Fitting a nanobody to the sulfur relay protein DsrH

This site on DsrH, a protein from Gammaproteobacteria, mixes water-repelling side chains on helices with acidic groups and a polar strand. A binder must cover the greasy surface while giving partners to the polar atoms it takes out of water. All structures and changes in binding described here are computed, with none measured.

The target sequence: MTLHTLNRAPSNAALLADCLRACSSGDTLLLIEDGAYCALAGQPIAWPIGVTVCALAADVAARGLDNRLASSIEQVDDAGFVQLCCEHARVISWY

The starting nanobody, 113 residues long: EVQLVESGGGVVQPGGSLRLSCVASRIDFSTEIMAWYRQTPGNQRDWLATILHTGRQFYADSVKGRFTVSRDNAKNTVYLQMNSLRPEDTALYYCRDMNDGYWGQGTLVTVSS

Co-folded model of the target and the binder:
């Protein structure tokens, strides 16, 4: 299981596409910084089957997105981010 | 094989400061997420701070405002600046490479009058 972090907005379509292509079933994708915009409801993003998609709560709040996320995307706090790093065999950063 | 070597621990009075260093070898340090943990006898290692490859920092509530994590990629080194130290900060301090889960051997910090 791999933890992926993505820190660019969905306007960086090439990075998002590369990240999604690299995800495998059982992986987690954590949206951080401007990647939190990928979590907005109504974004036309096909999330990979079997991949847990989360957003970092601090980055959601900093961007004013708290009530605007797709219902399928959970938020994690800073301690939750560290816990995800511990629970996955490796971490890959997409930036 | 990856090696992480902590240093800078020692004995300090309450209210004092210490700067810990962790030197990494055999990794591309500039791409790694690095973290600091501490451990008291009989307890699990507690997370303190994390620094992303981009320099973004995260802190546990217990140390926020007193500890600062930083990195120098040219030296393959992550630092923990510890200020306003308290007796309860006495512990063995470890650095960790979060990408692959490697641990250092630890450096002892003792805060006592």

Numbering runs sequentially along each chain, without an antibody scheme. Initially, the binder's framework Trp47 rests on target Val82. In its CDR2 loop, Leu52 and Phe58 meet target Phe81, His53 meets Tyr95, and Arg56 pairs with Glu33 and Asp59. In CDR3, Met98 touches target Cys85 and Asn99 hydrogen-bonds to Val91. Each step mutates the working design, the best so far, and is compared with it.

Step 1. With E32D in CDR1, predicted affinity rises. The binder's Glu32 has no lasting contact, whereas Asp32 hydrogen-bonds to target Ser93 and lies against Ser93 and Tyr95. The shorter side chain probably holds the same charge in a better position. Binder Ile33 also gains contact with target Phe81, and Asn99 a hydrogen bond to Ser93. E32D joins the working design.

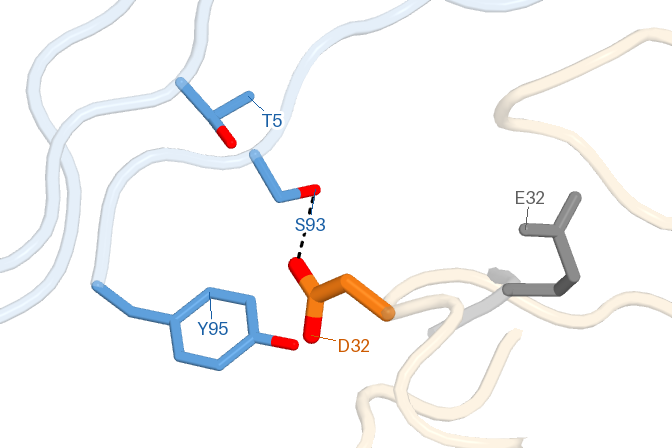
E32D beside target Thr5, Ser93 and Tyr95, with the old side chain gray, the new one orange and target residues blue. Here and below, any dashes link polar atoms that lie close in one sampled model; some don't hold up in repeat predictions, and the text doesn't count them.

Step 2. After H53F and T54N in CDR2, the binder is predicted to bind much more tightly. Phe53 meets target Tyr95 as histidine did, but with a less polar ring. Asn54 hydrogen-bonds to target Glu33, which threonine only brushed. Binder Asp32 switches its hydrogen bond from target Ser93 to Tyr95, and Asn99 loses its bond to Ser93. Either mutation, or both, could supply the gain, and both are carried forward.

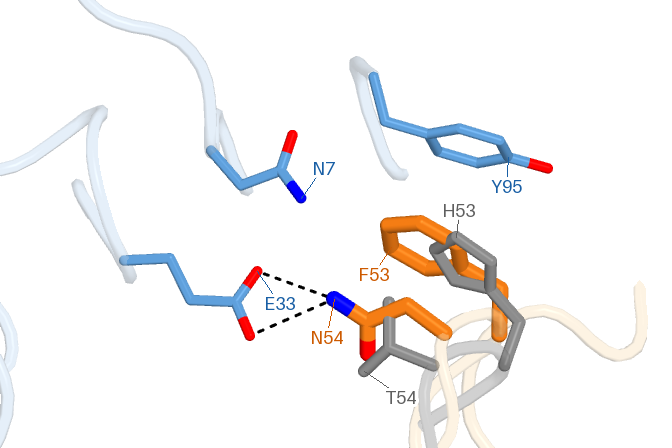
H53F and T54N with target Asn7, Glu33 and Tyr95.

Step 3. R56D in CDR2 with D100E in CDR3 brings a steep predicted decline, and the pair is dropped. The variant cannot be placed reliably, so its contacts are unknown. Binder Arg56 forms salt bridges with target Glu33 and Asp59, which an aspartate would probably repel. Binder Asp100 only grazes target Arg90, but its share of the loss cannot be separated.

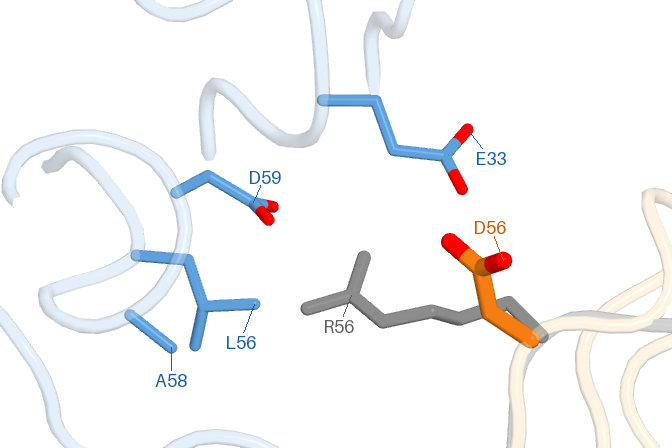
R56D overlaid on the earlier design's pose, near target Glu33 and Asp59.

Step 4. The CDR3 mutant N99I has greatly diminished predicted binding and is set aside. Binder Asn99 makes two hydrogen bonds to the backbone of target Val91, one from its own backbone and the other apparently from its side-chain amide. No dependable arrangement emerges for isoleucine, whose side chain cannot form such a bond.

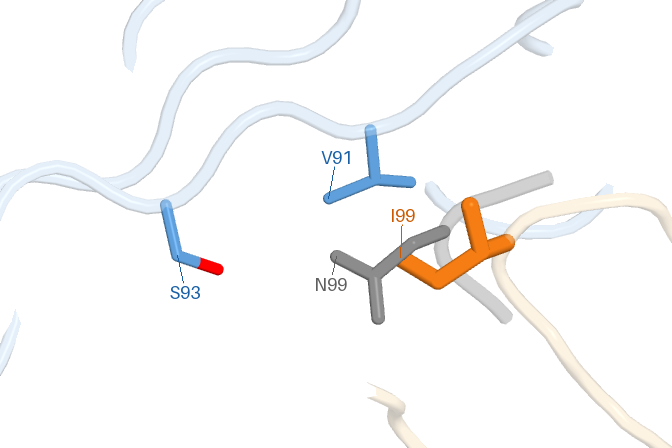
N99I near target Val91 and Ser93.

Step 5. Following R56K, the modelled complex shows badly impaired binding, so arginine stays. Lysine retains both salt bridges, to target Glu33 and Asp59. Binder Asp32 loses its hydrogen bond to target Tyr95, while it and Asn99 regain bonds to Ser93. These contacts do not readily explain so large a loss, though arginine's broad, flat guanidinium group may span two acids better than a single amine.

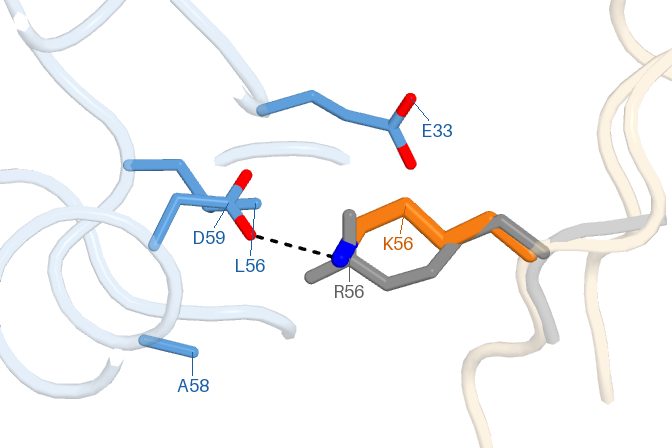
R56K beside target Glu33 and Asp59.

Step 6. With I33Y in CDR1, predicted affinity falls sharply, and the mutation is discarded. Binder Ile33 rests on target Phe81. Tyrosine keeps that contact, reaches Val91 and hydrogen-bonds to Thr5 and Ser93, but neighboring binder Asp32 loses its hold on Ser93 and Tyr95. The larger ring may displace the loop, showing how new contacts can come at the expense of existing ones.

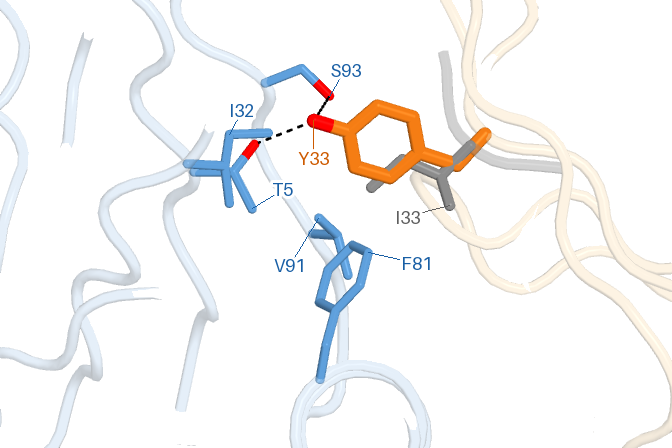
I33Y among target Thr5, Phe81, Val91 and Ser93.

Step 7. After R56Y and D100E, the binder is expected to bind far more loosely, and neither is kept. Its position on the target becomes uncertain. Tyrosine is long and can donate a hydrogen bond, but has no positive charge for target Glu33 and Asp59. The effect of D100E is again unresolved.

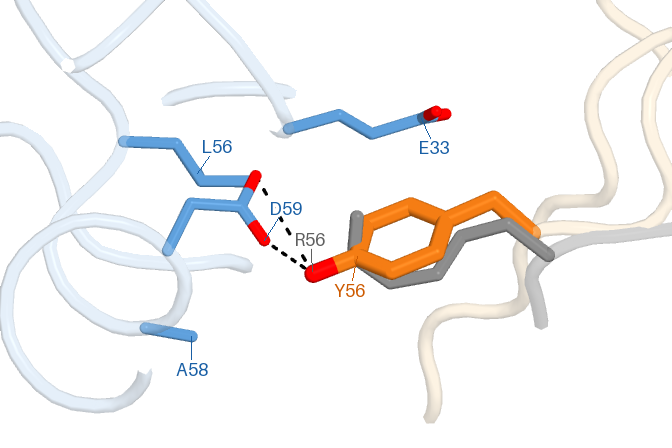
R56Y near target Glu33 and Asp59.

Step 8. R56I produces a large predicted decline and is rejected. The model gives no trustworthy placement. Isoleucine offers target Glu33 and Asp59 neither charge nor hydrogen bonds, so the pair would probably lack a partner. Here, changing the binder's arginine is enough for a loss without D100E.

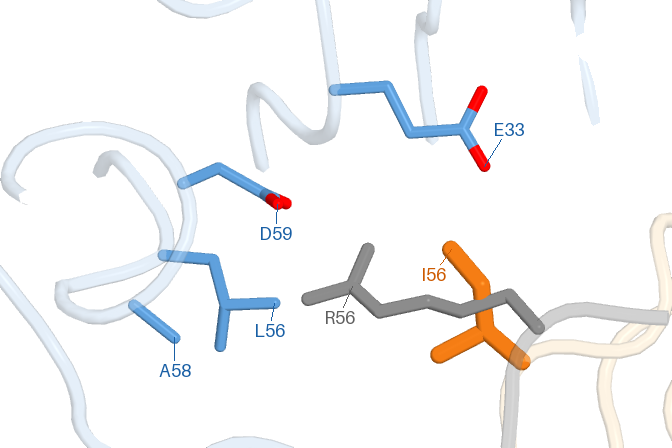
R56I near target Glu33 and Asp59.

Step 9. The CDR3 double mutant R96S and N99Y has strongly diminished predicted binding and is not retained. Binder Arg96 only skims target Cys86, while Asn99 bonds to the backbone of Val91. Losing the amide is a plausible cause, but with two mutations and no reliable structure, this step cannot assign the effect.

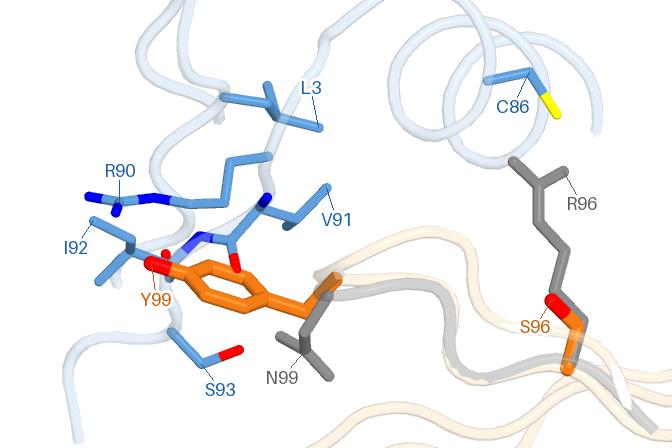
R96S and N99Y overlaid on the earlier design's pose, near target Cys86, Arg90 and Val91.

Step 10. Following L52E in CDR2, predicted binding is severely impaired, so leucine remains. Binder Leu52 lies against target Phe81, while the variant finds no convincing fit. Burying a carboxylate against an aromatic ring, near the target's acidic Glu33, would probably cost water contacts with little in return.

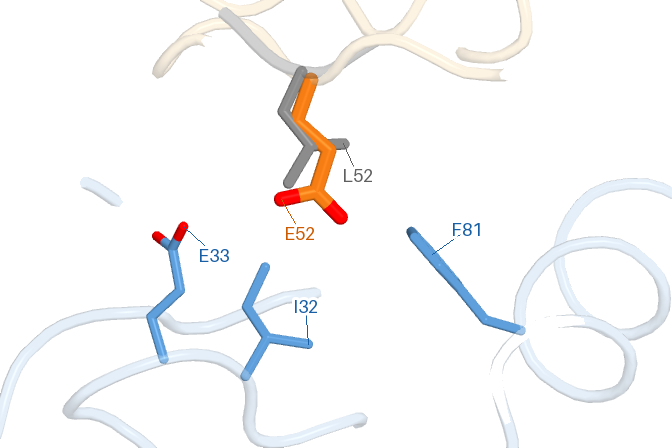
L52E overlaid on the earlier design's pose, near target Ile32, Glu33 and Phe81.

Step 11. With M98F in CDR3, computed affinity drops steeply, and methionine is retained. Binder Met98 touches target Cys85. Phenylalanine adds Cys86 and Val91, including a backbone hydrogen bond to the latter. Binder Thr31 now meets target Tyr95, but Asp32 loses both Ser93 and Tyr95. The rigid ring may shift the binder where flexible methionine can adapt.

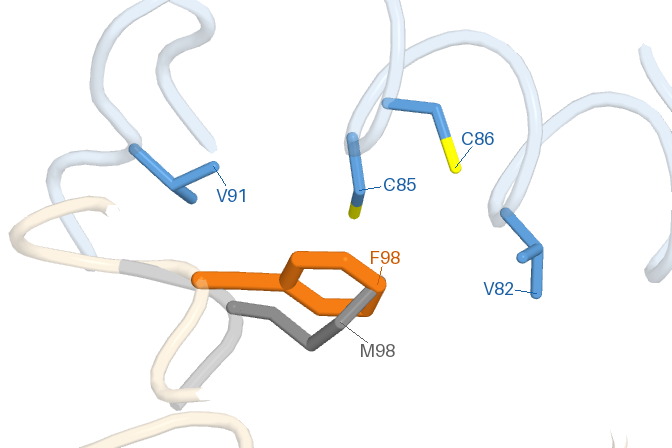
M98F among target Val82, Cys85, Cys86 and Val91.

Step 12. After F58L in CDR2, the binder is predicted to bind more tightly. Binder Phe58 touches target Leu56, Asp78 and Phe81, and leucine keeps only the last two. The contacts alone do not explain the gain, although a smaller nonpolar side chain may settle more easily against this helix. F58L joins the working design.

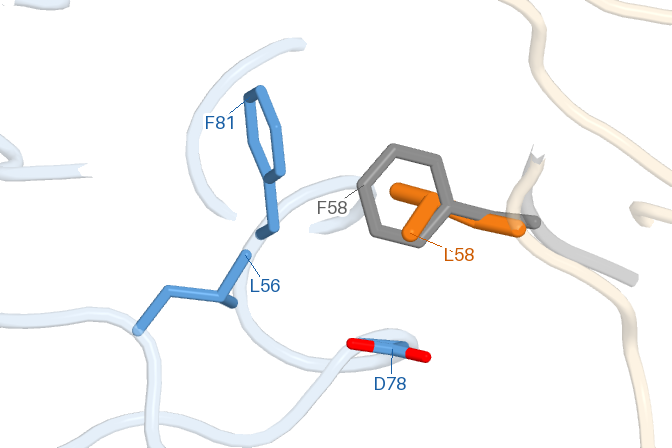
F58L with target Leu56, Asp78 and Phe81.

Step 13. R56V brings a large decline in predicted affinity and is dropped. The variant has no well-defined placement. Short, uncharged valine cannot reproduce the binder arginine's salt bridges to target Glu33 and Asp59, which probably accounts for the loss.

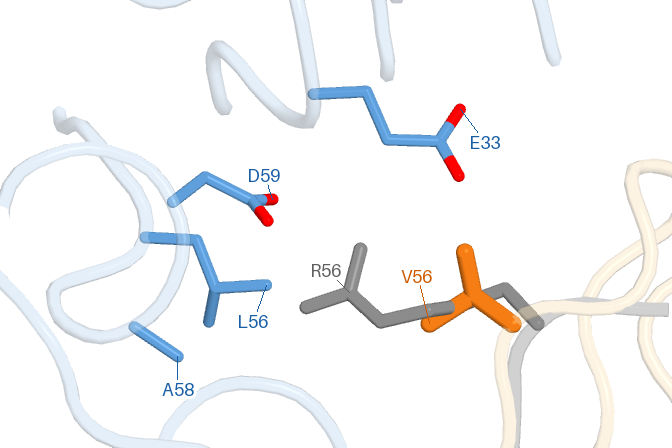
R56V overlaid on the earlier design's pose, near target Glu33 and Asp59.

Step 14. The CDR2 mutant T50K has much weaker predicted binding and is set aside. Binder Thr50 makes only glancing contact with target Val82, and the lysine variant cannot be positioned with confidence. A long, charged side chain may find neither room nor a partner beside this nonpolar surface.

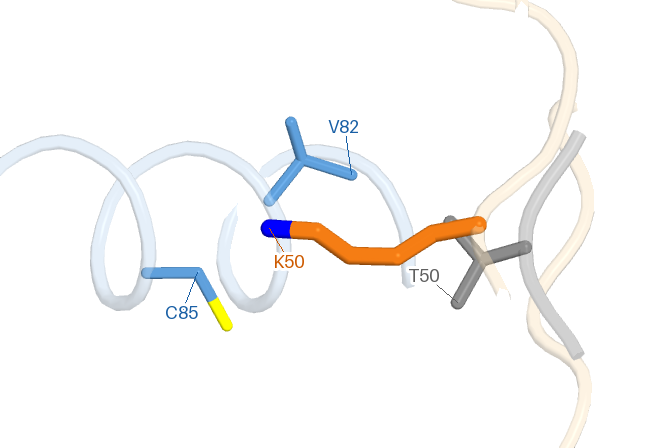
T50K near target Val82 and Cys85.

Step 15. Following N99Y alone, the complex shows greatly impaired predicted binding, so asparagine stays. Tyrosine merely brushes the target from Ala89 to Ile92, and both hydrogen bonds to Val91 disappear. Binder Asp32 also lets go of target Ser93 and Tyr95. The ring seems unable to sit against the strand as the small amide does, and the loss does not require R96S.

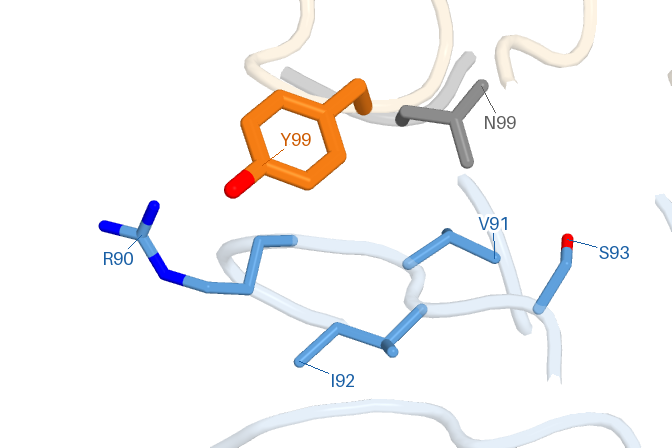
N99Y beside target Arg90, Val91, Ile92 and Ser93.

Step 16. With N99T, predicted affinity falls a long way, and the mutation is rejected. Threonine keeps the backbone-to-backbone hydrogen bond with target Val91 but loses the second bond, and binder Asp32 again leaves Ser93 and Tyr95. Together with isoleucine and tyrosine, this suggests that the position needs asparagine's particular reach and hydrogen-bonding geometry.

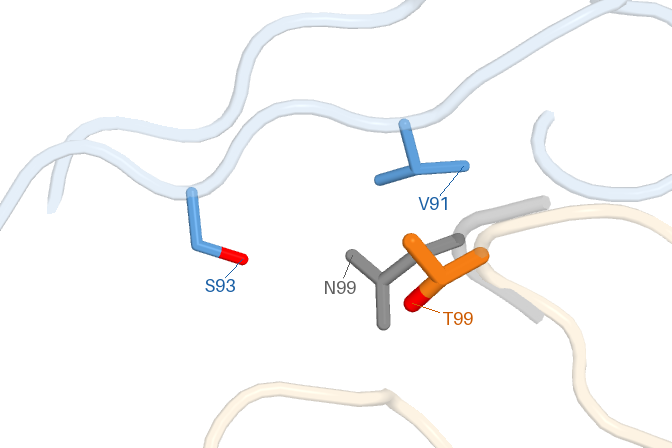
N99T near target Val91 and Ser93.

Step 17. After F53N, the binder is expected to bind much more loosely, so phenylalanine stays. Binder Phe53 by now rests on target Ser93 and Tyr95. Asparagine still touches Tyr95 and hydrogen-bonds to Ser93, but binder Asp32 loses both residues. The broad ring probably supports this corner of the interface better than a small polar group.

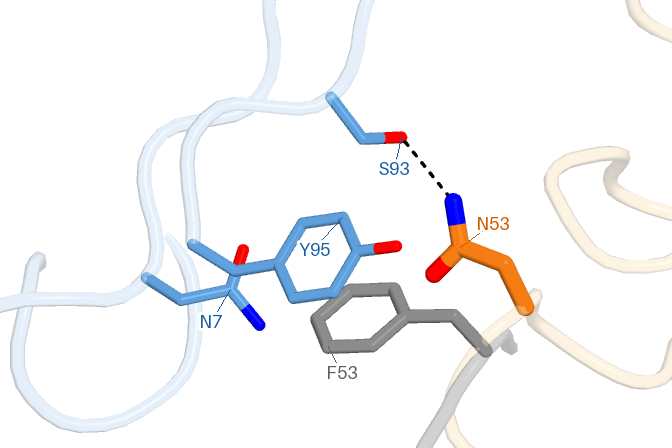
F53N with target Asn7, Ser93 and Tyr95.

Step 18. N54G with N99T gives a large predicted decline, and the pair is discarded. Glycine forfeits binder Asn54's hydrogen bond to target Glu33, threonine keeps only the backbone pairing with Val91, and binder Asp32 loses its contacts. Since N99T alone already causes a large predicted loss, the cost of N54G remains unknown.

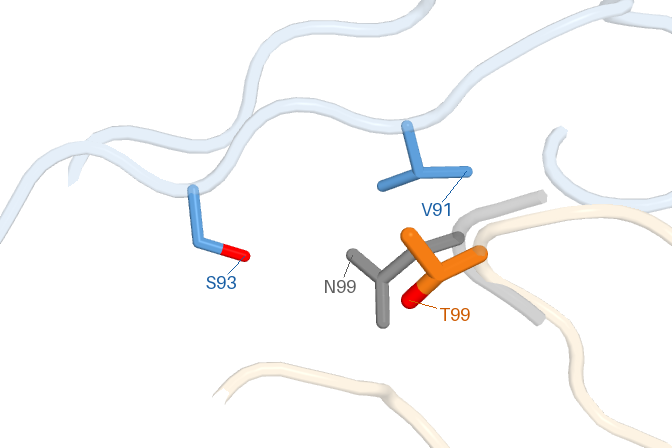
N99T beside target Val91 and Ser93.

The best design overall comes from step 12 and carries E32D, H53F, T54N and F58L. Its interface is modelled with confidence, and its predicted binding is far stronger than the starting nanobody's.

The final sequence: EVQLVESGGGVVQPGGSLRLSCVASRIDFSTDIMAWYRQTPGNQRDWLATILFNGRQLYADSVKGRFTVSRDNAKNTVYLQMNSLRPEDTALYYCRDMNDGYWGQGTLVTVSS

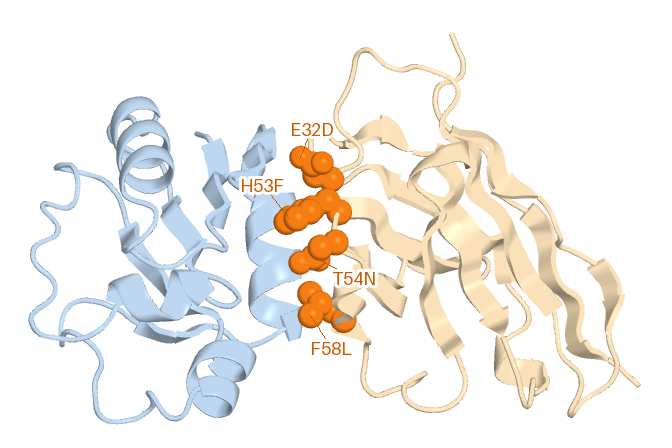
The whole final complex, with the target pale blue, the binder pale orange and side chains that differ from the start as orange spheres.

For this target, the predictions favor three groups of polar contacts. Binder Arg56 bridges target Glu33 and Asp59, and even lysine is a poor substitute. Asn54 adds a bond to Glu33, though its own worth is untested. Binder Asn99 bonds twice to the backbone of target Val91. Finally, binder Asp32 and aromatic Phe53 sit against target Ser93 and Tyr95. The Asp32 hydrogen bond to Tyr95 vanishes in every rejected variant with defined contacts, which may be a cause or a symptom of a poorer fit.

On the nonpolar surface, the predictions favor moderate size: binder Ile33, Leu52 and Leu58 around target Phe81, and flexible Met98 on Cys85, with framework Trp47 unchanged over Ala79 and Val82. They argue against bulky rings at binder positions 33, 98 and 99, glutamate at 52, lysine at 50, and giving up Arg56 or Asn99. Extra contacts are a poor guide here when they disturb those already in place.